The target is an ATP-binding cassette domain-containing protein from Streptococcus dysgalactiae.

Target sequence: MEILTLSHYQLEVGGNLLLSINQLHLHQGDKVFLIGDNGSGKTSFLQTLIGERRSYQGQLSLHSDVAYLLQLQAAQNQSGGEKVMASLKALFQKNASLLILDEPTNYLDLVAMEALERCLKQYPYPFVLVSHDQQFVSSVVNRCYVIRDGQLEEIDKDHF

Starting minibinder: MRRRRRNGDFVLTPAVFVTRDGRPKILFTVVYDDDSGEQIVEIEIDDDADDVSDDALEDVPDGIADEVRRQIRRVLRELRRRR

This is the structural model for those sequences.
């Protein structure tokens, strides 16, 4: 079952074409790693999926509920990994048909990161993950896309 | 069995939900400890809201409510800035 379909999608930010995707299909079993340099359009792309950004042309069809974990900011207080994981587990229990995680590990300690990994390994629904932590990512994803030269290219999950 | 600490710490996790009706909401999940253990409060706000109401914070303990409100306001400002 397809969860997300893109056709002739062109993303513009600040009047510049950042990303063109001729065709993309995500299915119920997809655990996706999205790779790209800073400024390649990763976050802007994810924002169009949830209606936060409307600066695109082409077709975007989302066939289910979506939960988008916003990129976490540095906390003022030291929060234990247990509270972070409790909040993530509560979000996961919403059972959104697509989960989007935009740099979820940036502000996690090692304990929280390991707990997130365990939760994602057991998460039964598709997700899209953006992260710079490739060791974390390799254990939880089954498909990889890289943004290169304004294009989205699928690559082998074992070679990123 | 975990031992609880009383220190006023909490974690606030923002997420955007888009339901099949297509209307975005922001869910703030607040996790904190009290005498009964680890507690979870969920606060749902329209993604275009200017502020968070006192009613939305009704279930948040008074001891953390001001800081929770401040963090929610920060997220709302950031989302508006992105537009």
């Amino acid at each position: 079952m397809e969860i997300l379909t893109l056709s002739h999608y062109q993303l513009e930010v600040g009047g510049n074409l950042l990303l063109s995707i001729n065709q993309l299909h995500l299915h119920q079993g997809d655990k996706v790693f999205l790779i790209g340099d800073n400024g390649s359009g990763k976050t802007s792309f994810l924002q169009t999926l949830i209606g936060e950004r409307r600066s695109y042309q082409g077709q975007l069809s989302l066939h289910s509920d979506v939960a988008y974990l916003l990129q976490l900011q540095a906390a003022q207080n030291q929060s234990g990994g247990e509270k972070v994981m409790a909040s993530l587990k509560a979000l996961f229990q919403k059972n959104a048909s697509l989960l989007i995680l935009d740099e979820p590990t940036n502000y996690l300690d090692l304990v929280a990161m390991e707990a997130l990994e365990r939760c994602l390994k057991q998460y039964p629904y598709p997700f899209v993950l953006v992260s710079h932590d490739q060791q974390f990512v390799s254990s939880v994803v089954n498909r990889c896309y890289v943004i290169r030269d304004g294009q989205l290219e699928e690559i082998d999950k074992d070679h990123f | 069995m975990r031992r609880r600490r009383r220190n006023g710490d909490f974690v606030l996790t923002p997420a955007v939900f888009v339901t099949r009706d297509g209307r975005p909401k922001i869910l703030f999940t607040v996790v904190y400890d009290d005498d009964s253990g680890e507690q979870i409060v969920e606060i749902e706000i329209d993604d275009d809201a200017d502020d968070v109401s006192d009613d939305a914070l009704e279930d948040v303990p008074d001891g953390i409510a001001d800081e929770v409100r401040r963090q929610i306001r920060r997220v709302l400002r950031e989302l508006r800035r992105r537009r």

Every structure and binding change here is a computed prediction, not a measurement.

Q: The binder's loop residue Asp9 grazes target Asn77 and Lys83. How does aspartate 9 to proline rate for predicted binding?

A: Neutral, most likely, so the starting design remains the reference, the best design so far. Proline settles against Asn77, and binder Phe17 reaches target Asp65, without evident benefit.

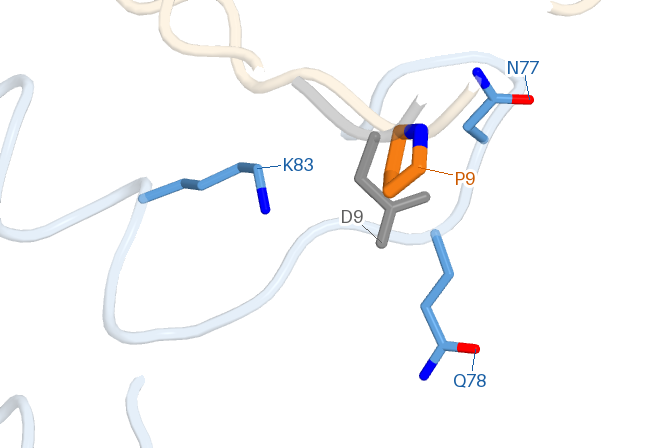
Aspartate 9 to proline near target Asn77 and Lys83, with the old side chain gray, the new one orange and target residues blue. Only one of the repeated predictions is pictured each time, with dashes for its possible hydrogen bonds; the text goes by what most predictions agree on, which may be fewer bonds.

Q: Val18, on the binder's first strand, touches target Ile50 and shares a backbone hydrogen bond with Val66. Is valine 18 to phenylalanine expected to enhance or reduce affinity?

A: Expected to reduce it. Both contacts survive and the ring reaches target Glu52, but binder Val16 loses Ile50. The bulky ring may disturb its neighbor's packing.

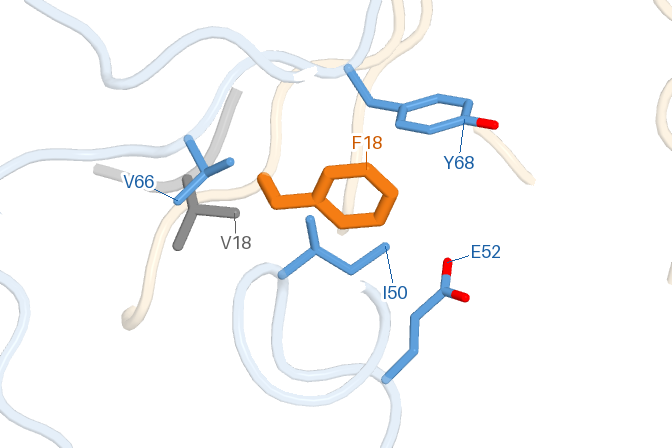
Valine 18 to phenylalanine beside target Ile50, Glu52 and Val66.

Q: Val31, on the binder's second strand, rests against the target helix at Lys83, Ala86 and Ser87. What affinity change is expected from valine 31 to threonine?

A: A decrease. Threonine keeps Lys83 and Ala86 and hydrogen-bonds to Ser87. That bond probably fails to repay the loss of a nonpolar methyl group.

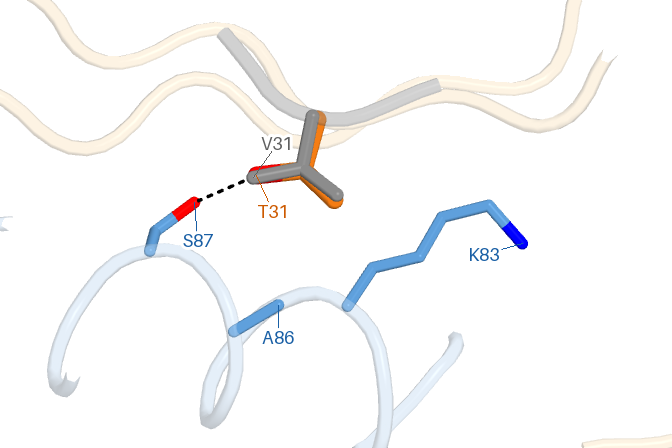
Valine 31 to threonine against target Lys83, Ala86 and Ser87.

Q: This candidate combines aspartate 9 to proline, arginine 70 to lysine and arginine 83 to alanine. Binder Asp9 skims target Asn77 and Lys83, helical Arg70 has no steady partner, and terminal Arg83 brushes target Glu52. Is it predicted to bind worse?

A: No, about equally. Pro9 meets target Ser79, while the other two make no lasting contact. Binder Asp47 also approaches the similarly charged Glu52.

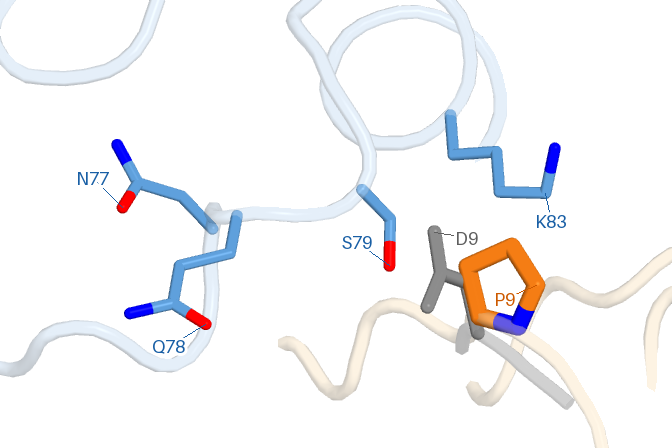
Aspartate 9 to proline near target Asn77, Ser79 and Lys83.

Q: On the binder, first-strand Ala15 touches target Leu91, second-strand Asp33 forms a salt bridge with target Lys83, and Arg70 is unengaged. Is combining alanine 15 to valine, aspartate 33 to phenylalanine and arginine 70 to tyrosine worth pursuing?

A: Not for predicted binding, which is about unchanged. Val15 adds target Ala67 and Leu69, while Phe33 trades the salt bridge for packing against Glu82 and Lys83. Gains and losses may cancel.

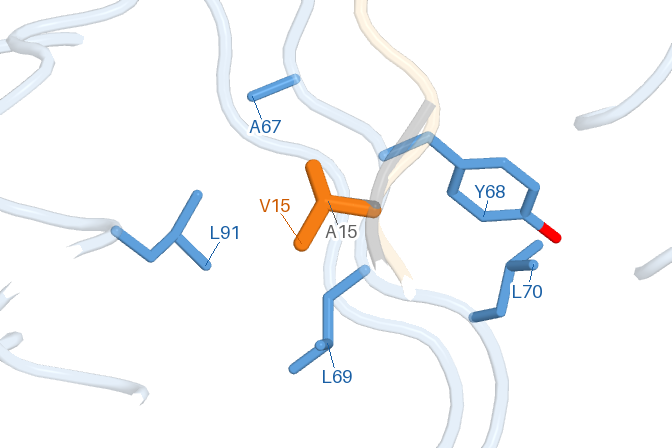
Alanine 15 to valine among target Ala67, Leu69 and Leu91.

Q: Val11, on the binder's first strand, sits against target Lys83 and Val84. Does valine 11 to isoleucine compromise recognition?

A: Yes, predicted recognition suffers. Isoleucine keeps both partners and adds target Gly80, so its extra carbon may crowd an already snug site.

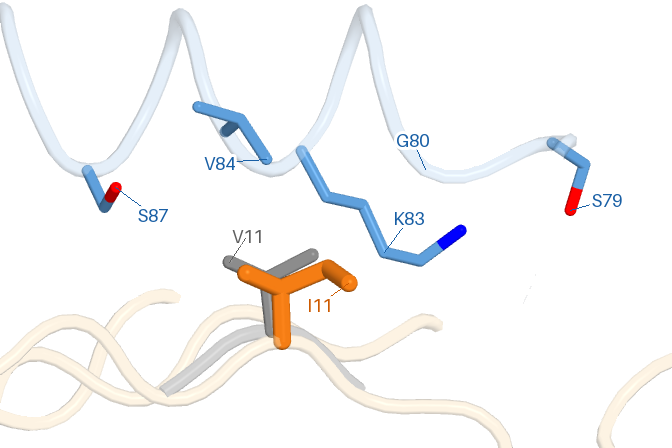
Valine 11 to isoleucine beside target Gly80, Lys83 and Val84.

Q: The binder's first-strand Phe17 lies against target Ala67, its third-strand Glu38 grazes target Glu82, Lys83 and Ala86, and its Arg70 has no partner. How do phenylalanine 17 to aspartate, glutamate 38 to serine and arginine 70 to leucine rate together for predicted binding?

A: Harmful, most likely. Asp17 only brushes target Val66 and Asn95, and neither Ser38 nor Leu70 holds a contact. Losing the nonpolar ring is a plausible cause, though it is not tested alone.

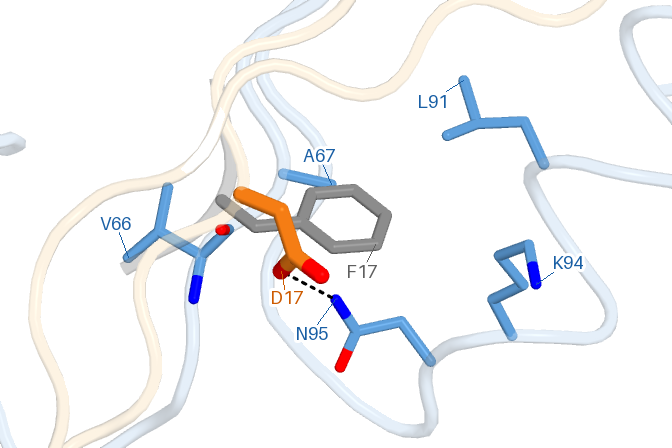
Phenylalanine 17 to aspartate near target Val66, Ala67 and Asn95.

Q: Leu79, on the binder's helix, leans on target Leu70. Is leucine 79 to tyrosine expected to enhance or reduce affinity?

A: Expected to do neither. Tyrosine retains Leu70 and both touches and hydrogen-bonds to target Glu52, perhaps merely replacing bonds to water.

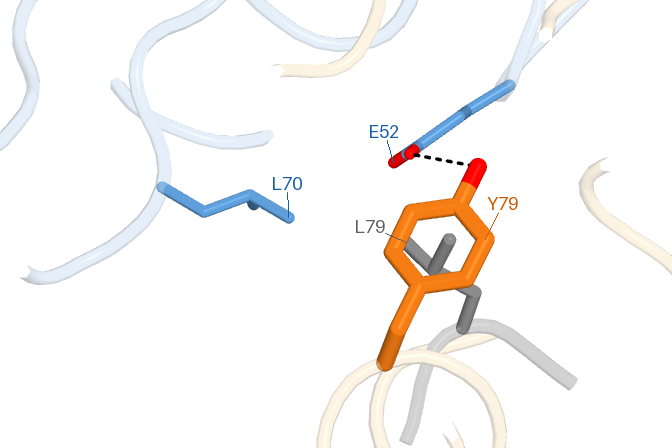
Leucine 79 to tyrosine beside target Glu52 and Leu70.

Q: Binder Val18 touches target Ile50 and pairs with the Val66 backbone. What is the expected affinity change for valine 18 to leucine?

A: A decrease. Leucine keeps the same contacts, so they don't explain it. Elsewhere, binder Thr19 and Gln71 gain contacts, and binder Asp47 nears target Glu52, although that possible repulsion also appears in an earlier neutral candidate.

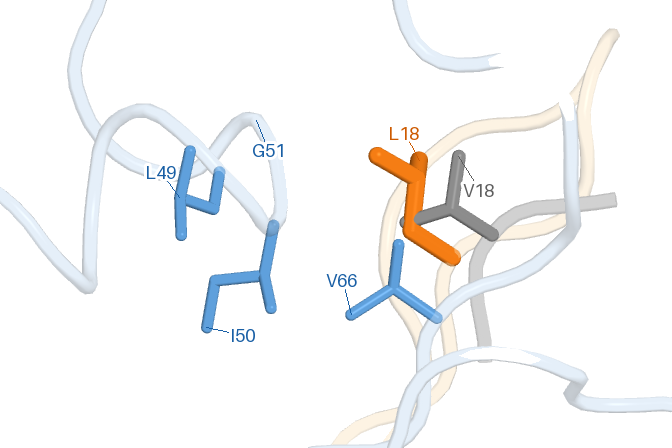
Valine 18 to leucine near target Ile50 and Val66.

Q: Pro24, on the binder's second strand, has no steady hold on the target. Is the proline 24 to arginine candidate predicted to bind worse?

A: No, better, and it replaces the starting design as the reference. Arginine hydrogen-bonds to the target's Ile50 backbone and lies against Glu52, forming a salt bridge. Its reach and positive charge probably suit this acidic loop residue.

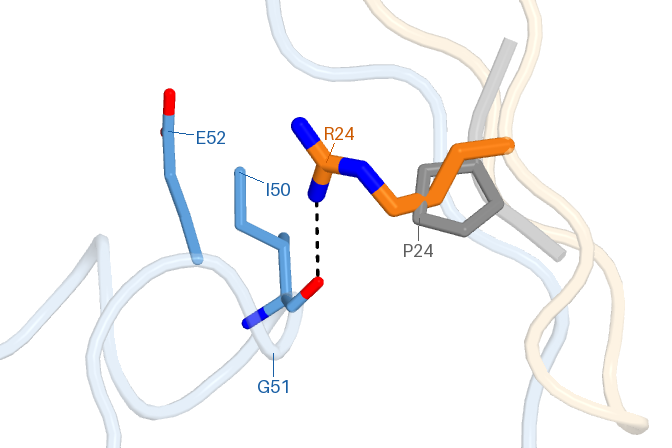
Proline 24 to arginine beside target Ile50, Gly51 and Glu52.

Q: Thr29, also on the binder's second strand, contacts target Ser87. Is threonine 29 to isoleucine worth pursuing?

A: Yes, it is predicted to bind better, and it joins Arg24 in the reference. Isoleucine keeps Ser87 and extends to Ala90 and Leu91. Still branched and well suited to a strand, it likely covers this nonpolar stretch of target helix more fully.

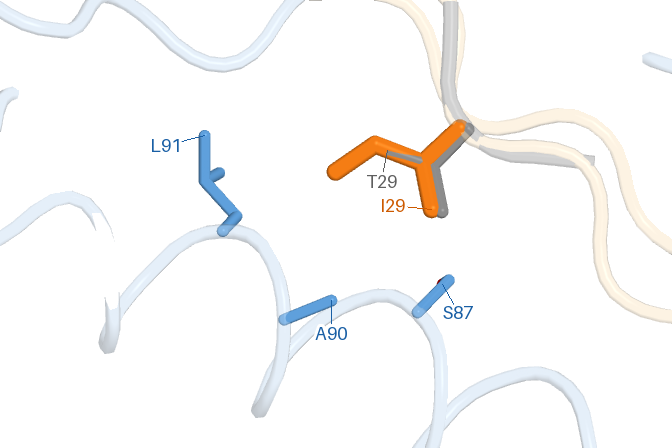
Threonine 29 to isoleucine against target Ser87, Ala90 and Leu91.

Q: Asp55 sits in a binder loop away from the target. Does aspartate 55 to glutamate compromise recognition?

A: No, modelled recognition is essentially unaffected. Glutamate keeps the charge and likewise stays out of contact.

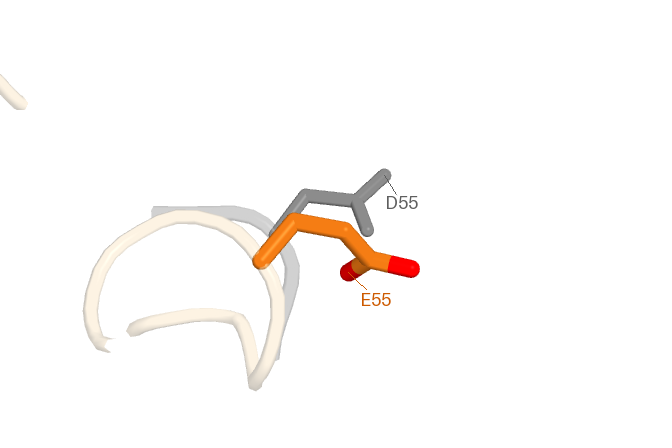
Aspartate 55 to glutamate, with no target residue near enough to draw.

Q: Arg70, on the binder's helix, lacks a steady target partner. How does arginine 70 to glutamate rate for predicted binding?

A: Neutral, most likely. Glutamate finds no partner either, which may be why reversing the charge is tolerated, even though binder Arg24 loses its packing against target Glu52.

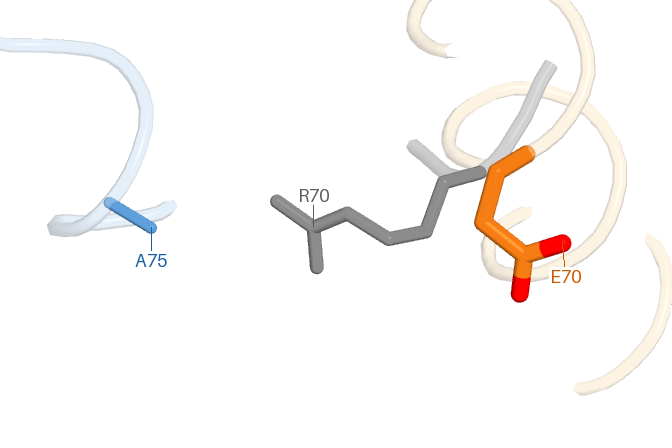
Arginine 70 to glutamate near target Ala75.

Q: Pro14, on the binder's first strand, nestles against target Leu70 and shares a backbone hydrogen bond with it. Is proline 14 to leucine expected to enhance or reduce affinity?

A: Expected to reduce it sharply. Leucine keeps Leu70 and adds packing and a backbone bond with target Gln71, but binder Leu79 loses Leu70, and binder Arg24 no longer rests against Glu52. Proline's compact, rigid ring may set a geometry that surrounding contacts depend on.

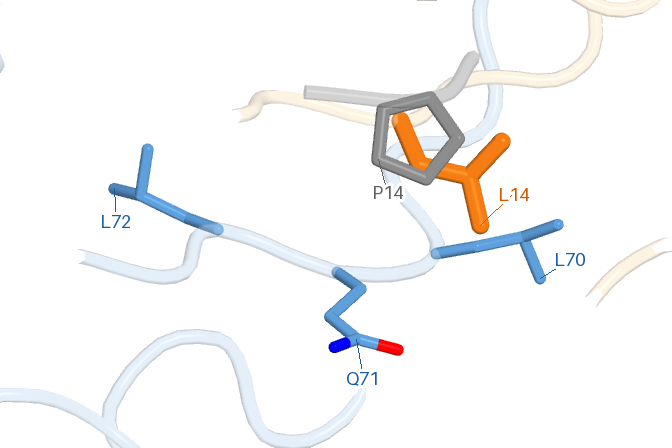
Proline 14 to leucine beside target Leu70, Gln71 and Leu72.

Q: In the reference, binder Phe17 touches target Ala67, Leu91 and Lys94, binder Val18 meets Ile50 and the Val66 backbone, and the binder's helical Gln71 grazes Ala75. What affinity change is expected from phenylalanine 17 to methionine, valine 18 to leucine and glutamine 71 to arginine together?

A: An increase, and all three enter the reference. Met17 keeps Ala67 and Lys94, Leu18 adds packing against Val66, and Arg71 only skims target Ala74 and Gln76. Binder Arg24 gains a hydrogen bond to the target's Gly51 backbone while nearing positively charged Arg54. Leu18 alone is unfavorable in the starting design, so its effect may depend on its neighbors, and no single replacement can take the credit.

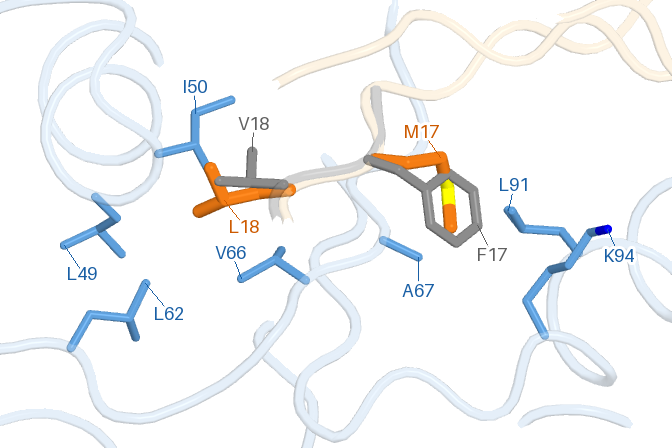
Phenylalanine 17 to methionine and valine 18 to leucine near target Ile50, Val66, Ala67 and Lys94.

The best design overall carries Met17, Leu18, Arg24, Ile29 and Arg71. It is predicted to bind far better than the start, with a confidently modelled interface.

Final sequence: MRRRRRNGDFVLTPAVMLTRDGRRKILFIVVYDDDSGEQIVEIEIDDDADDVSDDALEDVPDGIADEVRRRIRRVLRELRRRR

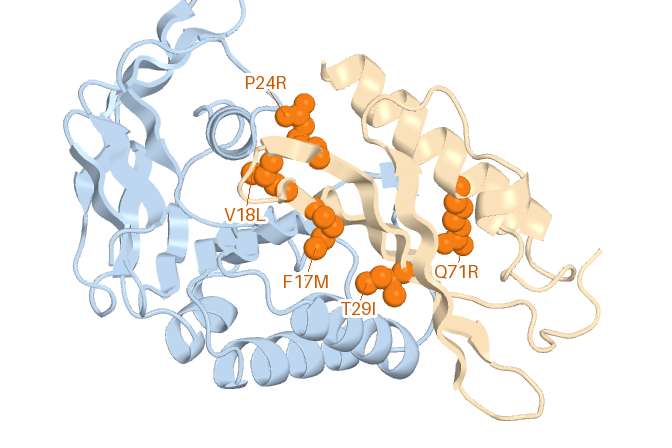
The final complex, with the target pale blue, the binder pale orange and side chains that differ from the start as orange spheres.

The predictions favor a binder whose first strand pairs, through positions 14, 16 and 18, with the target backbone at Leu70, Tyr68 and Val66. Around that pairing they favor well-fitted nonpolar side chains: proline at 14, valine at 11 and 31, isoleucine at 29, and methionine or phenylalanine at 17. Arginine at 24 suits target Glu52 and the nearby backbone, while binder Asp33 and Glu42 retain salt bridges to target Lys83 and Lys94.

They disfavor leucine at 14 most strongly, along with isoleucine at 11, threonine at 31, enlarging position 18 on its own, and probably aspartate at 17. Replacements at 9, 55, 70 and 79 offer little, and added contacts alone do not ensure better predicted binding.